Designing a minibinder against a DUF1273 domain-containing protein

A protein surface that mixes charged side chains with aromatic rings poses an awkward chemical problem: a partner must cover the rings without burying the charges unpaired. Such was the site on this target, a DUF1273 domain-containing protein from Oscillospiraceae, where many of those groups sat on loops. All structures and binding effects here were computed and would need testing at the bench.

Target sequence: MNFYTVSLFGHRILDSPKEAEERLFAFLRELFSAPEYGCLEFLVGRNGDFDLLAASVVKRLIRAFGGERATLVLVLPYPTAEWRKNESELLNYYDEVEIFEESAKRFYKDAIGARNRKMIDRSNLVVCWLRNEHGGTFQAIRYAKMQGRKIRNLAGESGA

Starting binder, 93 residues: MTYEFEGLPLTEEQAKELKALKEEVEESGFDAELIVKFLIALAKLESGEGDPEFVAEELLAELKEIARWYEDIGREEDAEEVEEVRKEVKKKL

Folding the sequences together gives this model.
């Protein structure tokens, strides 16, 4: 099976969540519609507003195009308490859950950074909502640029 | 050479101060009071003269994440302490 892997990154706090949702939906709908891609694979975290929004948008598109069109993968930096307490609920929502256990004893920012780099290393495309030139999302996109990944920043399209 | 922390360009002295505080946090075994001190210092450097409401929301998100992390590693009393700090910060907004 030929996979096209997309990582989704954005800020933990969204000042324009409706705008972000609309742009993300429109862009991802074009990917879902494109005949040249095989099965899509979306990698997301669970660390704030954008991560939850992105998962919900992907879920809506999977419902519209069918479950064989795409896989939604939650990538965790360690086995979180939420995961340990709600394993079946998360596996009902996400198609797969992957855990990067080697970072479990790190400071949480370092663990999230390592998880982000692993997601990017496996991606064909990195889609983001990046407005700040600092923070975890900025560092993830900086790494993606250094690795030569294709990047689409949906926040930059409005010029604001 | 530019000194950076998560992409934030820092002066040499700012970078030295954050590094020292992060080392103190790590050496204490991630003490809750020290982590909160570190996060406040970081938020002050990130804020500049920007949008105070956005900066405050970023600090609240960091405190929520740290509380979750303490819970994840089995330090529930520290998670509760950080959550109480987060609630106090939220009241002042």
């Amino acid at each position: 099976m030929n996979f096209y892997t997309v990582s989704l990154f954005g800020h933990r706090i969204l000042d324009s969540p409706k705008e972000a949702e609309e742009r993300l939906f429109a862009f991802l709908r074009e990917l879902f519609s494109a005949p040249e891609y095989g099965c899509l694979e979306f990698l997301v975290g669970r660390n704030g507003d954008f991560d939850l929004l992105a998962a919900s948008v992907v879920k809506r598109l999977i419902r519209a195009f069918g479950g064989e069109r795409a896989t939604l993968v939650l990538v965790l930096p360690y086995p979180t308490a939420e995961w340990r307490k709600n394993e079946s609920e998360l596996l009902n929502y996400y198609d797969e859950v992957e855990i990067f256990e080697e970072s479990a004893k790190r400071f949480y920012k370092d663990a999230i950074g390592a998880r982000n780099r692993k997601m990017i290393d496996r991606s064909n495309l990195v889609v983001c909502w990046l407005r700040n030139e600092h923070g975890g999302t900025f560092q993830a996109i900086r790494y993606a640029k250094m690795q030569g990944r294709k990047i689409r920043n949906l926040a930059g399209e409005s010029g604001a | 050479m530019t000194y950076e922390f998560e992409g934030l360009p820092l002066t040499e002295e700012q970078a030295k101060e954050l590094k020292a505080l992060k080392e103190e946090v790590e050496e204490s075994g991630f003490d809750a009071e020290l982590i909160v001190k570190f996060l406040i210092a970081l938020a002050k450097l990130e804020s500049g003269e920007g949008d105070p409401e956005f900066v405050a929301e970023e600090l609240l998100a960091e405190l929520k994440e740290i509380a979750r992390w303490y819970e994840d590693i089995g330090r529930e009393e520290d998670a509760e302490e950080v959550e109480e700090v987060r609630k106090e910060v939220k009241k002042k907004l």

The starting binder was the initial parent sequence, and each design was compared with the parent of its day. The start could not be placed reliably on the target, so its residues had no assignable contacts.

The first design made F38Y/E62W, in the binder's second and third helices. Predicted binding was weaker. No dependable pose emerged, so contacts offered no explanation.

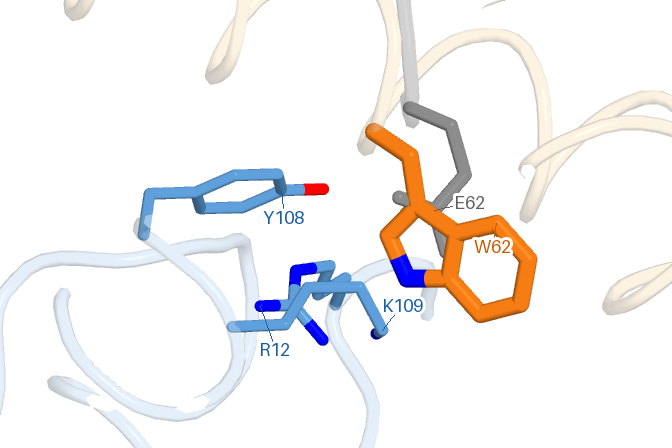
E62W with target R12, Y108 and K109; in the close-ups, old side chains are gray, new ones orange and target residues blue. Each close-up shows one of several predicted models, with close polar atoms joined by dashes; the text follows the consensus of the predictions, so the two can differ.

E58P/W69L changed two third-helix positions and was predicted to be harmful. Placement remained uncertain, although proline's tendency to disrupt helices may have contributed.

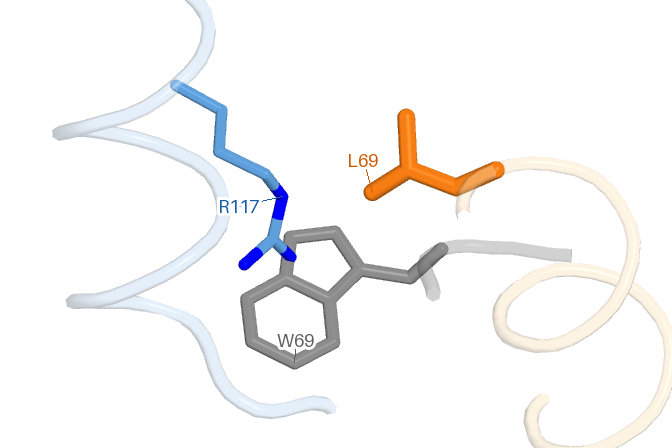
W69L with target R117, the old binder laid onto the new pose.

L39M/E71D/D72R combined a second-helix substitution with changes to neighboring third-helix acids. Predicted affinity decreased, again without a trustworthy interface.

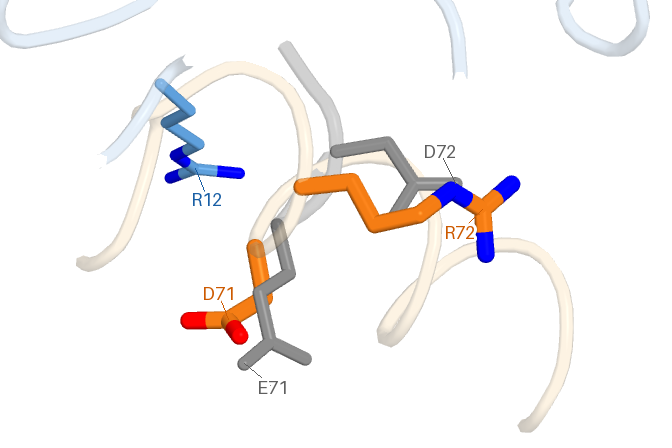
D72R/E71D with target R12, the old binder laid onto the new pose.

F30Y/E46H/W69L altered a loop, the second helix and the third, respectively. It was expected to hurt, and the binding mode stayed unresolved.

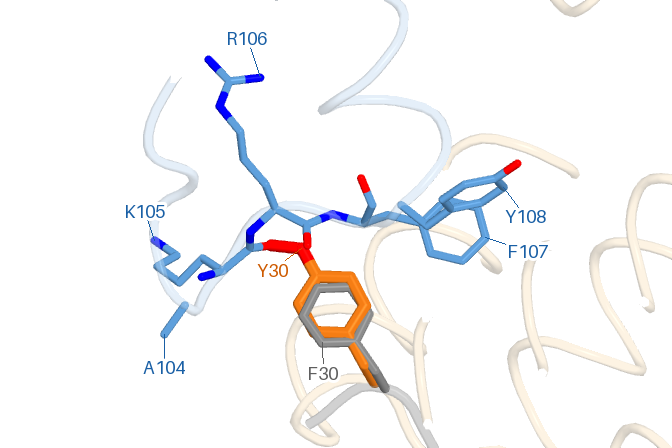
F30Y with target A104, K105, R106, F107 and Y108, the old binder laid onto the new pose.

K37R/R68E kept a positive charge in the second helix and reversed one in the third. This was predicted to weaken binding, with no reliable contacts to say why.

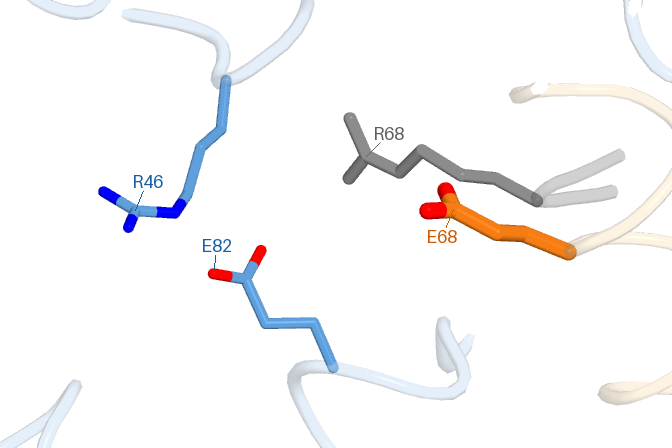
R68E with target R46 and E82.

L42F/E58A/E62D added a ring to the second helix and shortened two third-helix side chains. Predicted binding was weaker, and the binder's position remained doubtful.

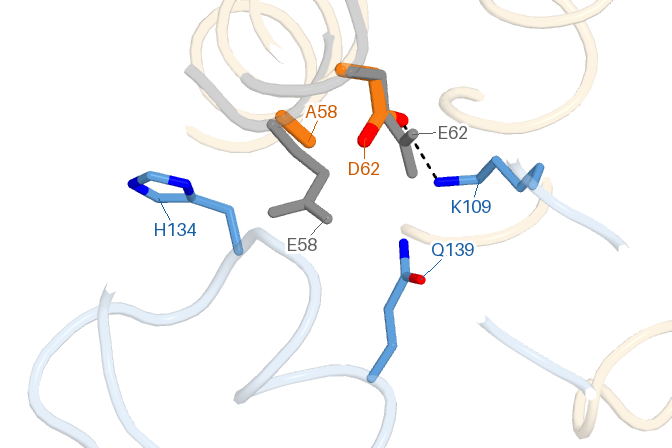
E62D/E58A with target K109, H134 and Q139, the old binder laid onto the new pose.

L8I/E58Q/E62G changed a loop leucine and removed two third-helix charges. Predicted affinity fell, and no convincing complex formed.

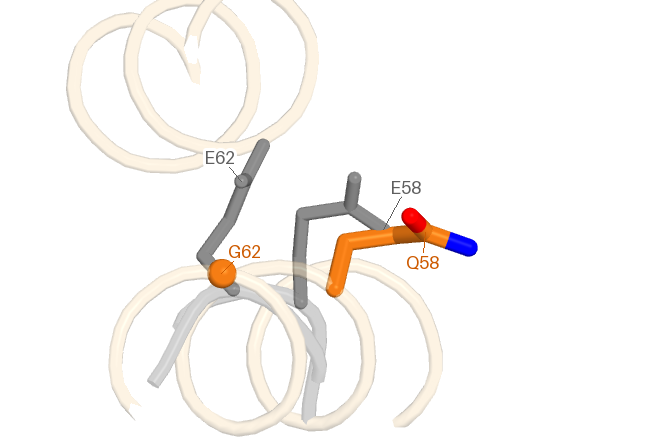
E62G/E58Q, the old binder laid onto the new pose, with no target residue close enough to draw.

E6Y/L8R/E62L changed two loop residues and made position 62 hydrophobic. It was predicted to be harmful and gave no interpretable pose. Like the preceding designs, it was set aside.

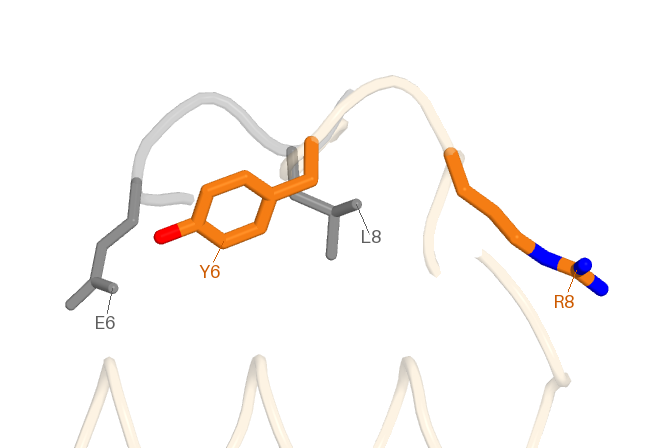
E6Y/L8R, the old binder laid onto the new pose, with no target residue within drawing range.

E62D/I66A/I73Y changed three third-helix residues of the still unplaced starting binder. Predicted affinity increased, and this became the parent sequence. A defined interface appeared: binder D62 formed salt bridges with target R12 and K109 and a backbone hydrogen bond to target Y108. Binder A66 packed against that same tyrosine, and binder Y73 against target Y78. Plausibly, a short acid suited the basic pair while alanine left room for the ring. E62D had not sufficed in different company, however, and no single substitution could take the credit.

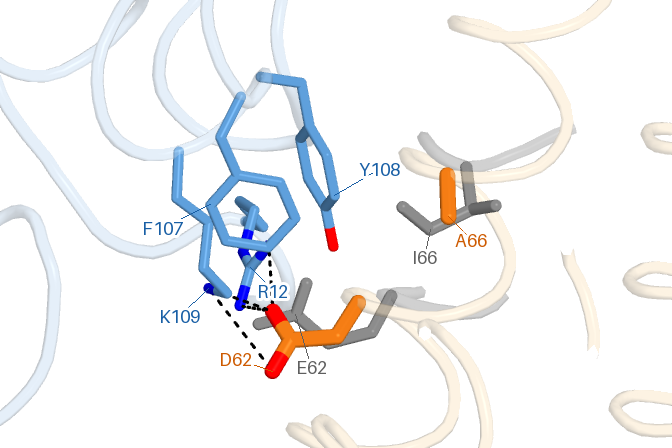
E62D/I66A with target R12, F107, Y108 and K109.

Next came L8I/E65K/A66G. Binder L8 had only grazed target H134, binder E65 had packed on target R12 and Y108 and ion-paired with the arginine, and binder A66 had rested on target Y108. Predicted binding was far weaker, and the design was dropped. The defined pose vanished, perhaps because lysine repelled target R12 or because glycine gave up packing and loosened the helix.

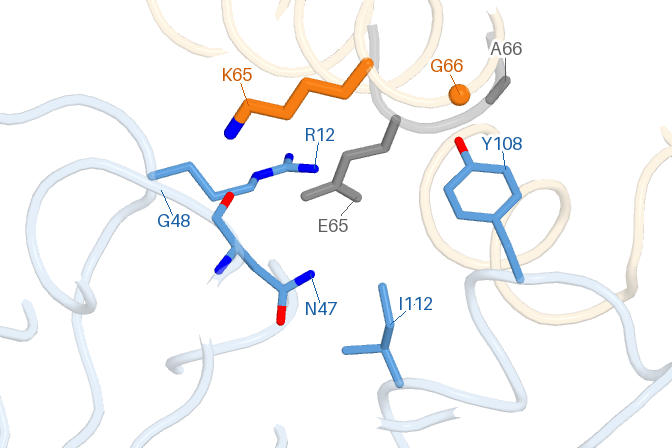
E65K/A66G with target R12, N47, G48, Y108 and I112, the variant laid onto the earlier pose.

I35V/E65Q changed a second-helix isoleucine lying against target F107 and the glutamate paired with target R12. It was predicted to strengthen binding and was carried forward. Binder V35 still met target F107, while binder Q65 kept the glutamate's packing and hydrogen-bonded to target R12. Binder W69 also gained contact with target F107, as binder K22 lost it. The salt bridge at position 65 therefore seemed dispensable, provided a polar group could still engage the arginine.

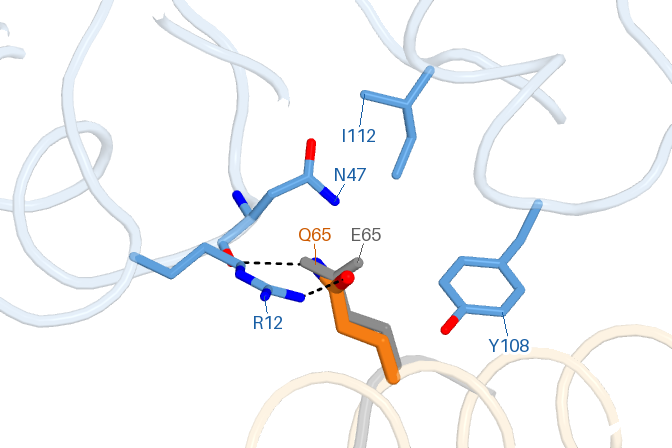
E65Q with target R12, N47, Y108 and I112.

In the parent of E6Q/K22R/F54Y, binder loop residue E6 had skimmed target G135 and Q139, first-helix K22 had formed a salt bridge with target D110, and third-helix F54 had packed on target H134. The design was predicted to be helpful and became the parent sequence. Binder Q6 packed on target G135 and Q139, making a backbone-to-backbone hydrogen bond with the glycine. Binder R22 kept the salt bridge and reached target F107, while binder Y54 packed on target I13 and hydrogen-bonded to target N132. Elsewhere, binder L8 settled against target H134, and binder W69 hydrogen-bonded to the backbone of target R106. The added hydrogen bonds may together have secured the target's loops.

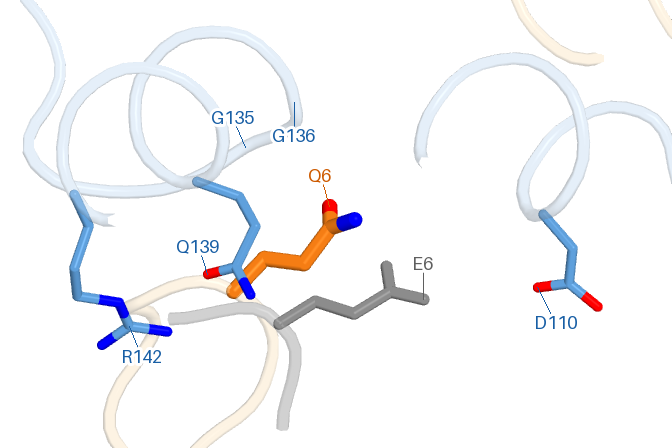
E6Q with target D110, G135, G136, Q139 and R142.

R22K/Y73L replaced the arginine touching target F107 and D110 and the tyrosine lying on target Y78 and K105. Predicted affinity increased, and both substitutions were kept. Binder K22 retained only the salt bridge, binder L73 packed on target A104, and binder F30 gained contact with target R106. The smaller leucine may have let the binder seat better, though its effect was not isolated.

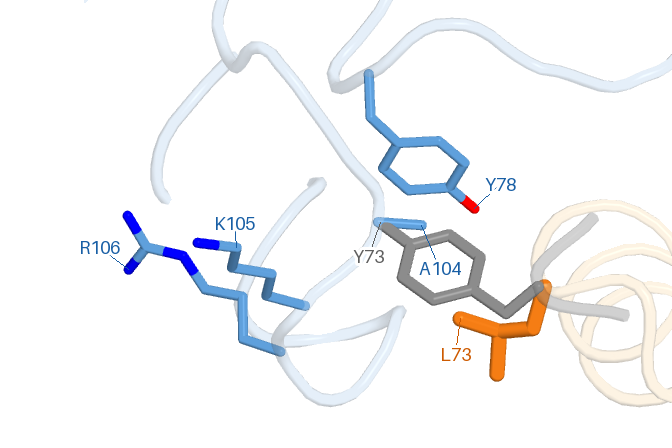
Y73L with target Y78, A104, K105 and R106.

Q6D/W69Q/L73Y changed the glutamine at target G135 and Q139, the leucine on target A104, and the tryptophan that packed on target F107 and Y108 and bonded to the target's R106 backbone. It was predicted to weaken binding greatly and was discarded. No reliable pose survived. Losing the broad indole was a plausible cause, but Q6D could also have mattered; tyrosine at 73 had previously been compatible with a defined pose.

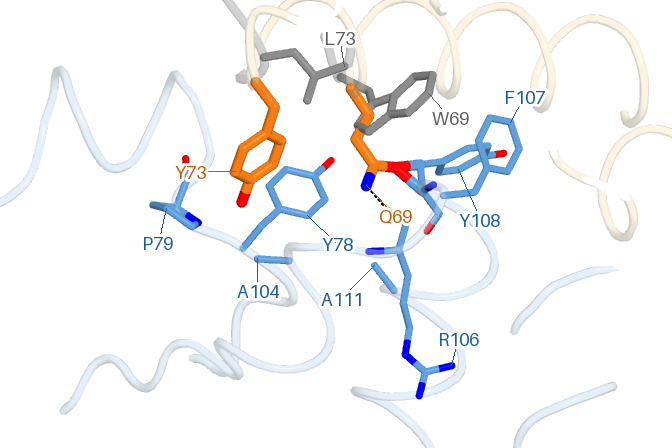
W69Q/L73Y with target Y78, P79, A104, R106, F107, Y108 and A111.

Q6L/A66I/E71S replaced the same glutamine, the alanine on target Y108, and a third-helix glutamate that brushed target A81 and R84. Predicted affinity decreased sharply, so the parent stayed. Binder L6 made a backbone hydrogen bond to target Q139 but lost target G135, and binder S71 made no lasting contact. Binder I66 touched both target F107 and Y108, while binder D62 exchanged its backbone hydrogen bond to target Y108 for a different one to that residue. The bulkier isoleucine may have shifted the helix despite adding contact, or the loss at target G135 may have dominated.

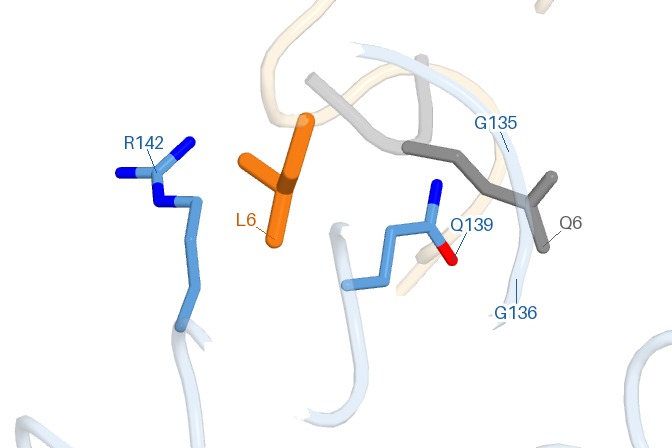
Q6L with target G135, G136, Q139 and R142.

Q6D/E57R again changed the glutamine at target G135 and Q139, along with a third-helix glutamate at the fringe of target I13. It was expected to hurt badly and was not kept. Binder R57 remained just as peripheral, but binder D6 lost target G135 and scarcely reached target Q139. Binder Y54 gained target H134, while binder F30 left target R106. Position 6 was the likelier culprit, since glutamate there had also engaged this region poorly, though the charge reversal at 57 could not be excluded.

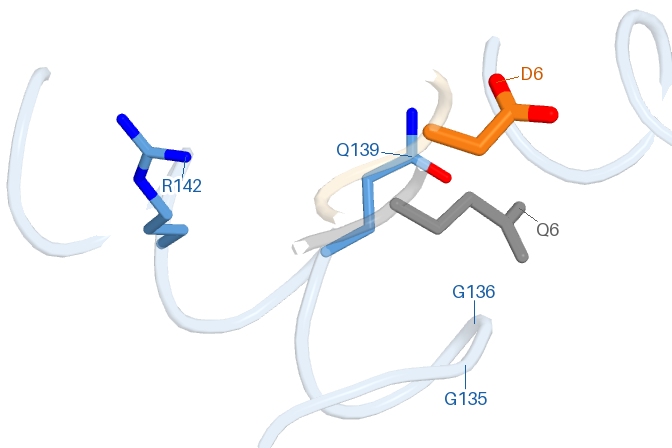
Q6D with target G135, G136, Q139 and R142.

L39I/A61F/D62L changed a leucine marginally touching target Y108 and K109, an alanine packed on target R12, and the aspartate bridging target R12 and K109. Predicted binding was much weaker, and the design was rejected. The pose became indeterminate. Leucine could not pair with either positive charge, and phenylalanine may have crowded the arginine.

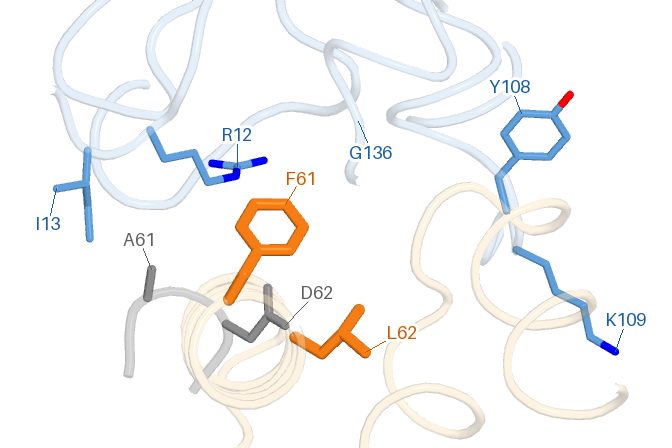
D62L/A61F with target R12, I13, Y108, K109 and G136.

The best design overall was thus the one produced by R22K/Y73L. It differed from the start by E6Q/I35V/F54Y/E62D/E65Q/I66A/I73L and had a confidently modelled interface, with far stronger predicted binding.

Final sequence: MTYEFQGLPLTEEQAKELKALKEEVEESGFDAELVVKFLIALAKLESGEGDPEYVAEELLADLKQAARWYEDLGREEDAEEVEEVRKEVKKKL

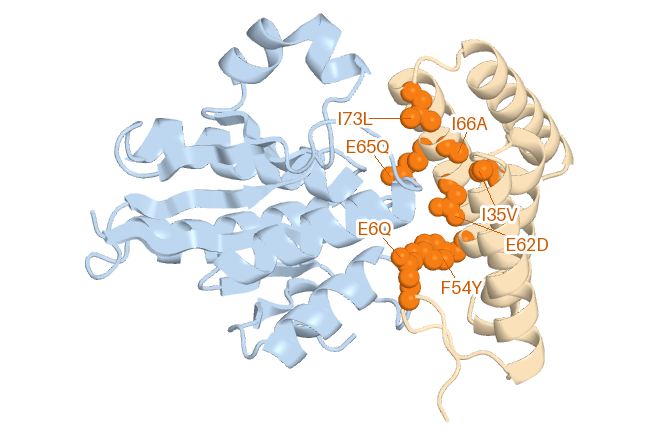
The whole final complex, with the target pale blue, the binder pale orange and side chains that differ from the start as orange spheres.

For this target, the predictions favored a binder whose third helix paired the basic residues and fitted closely around the aromatic ones. Binder D62 bridged target R12 and K109, while binder E58 and neutral Q65 also engaged the arginine. Small alanines at binder positions 61 and 66 lay against target R12 and Y108, respectively. Binder W69 spanned target F107 and Y108, with binder F30, V35 and F38 adding hydrophobic cover on the phenylalanine.

Around that center, the favored binder placed Q6 at target G135 and Q139, Y54 at target N132, and L73 on target A104. Binder D72 hydrogen-bonded with target Y78, A81 and R84, and binder E4 and K22 formed salt bridges with target R142 and D110, respectively, although binder E26 left a like charge near that aspartate. Because substitutions always came in groups, the warnings were provisional: the predictions disfavored designs with aspartate or leucine at binder position 6, bulk at 61, no acid at 62, lysine at 65, glycine or isoleucine at 66, or no tryptophan at 69.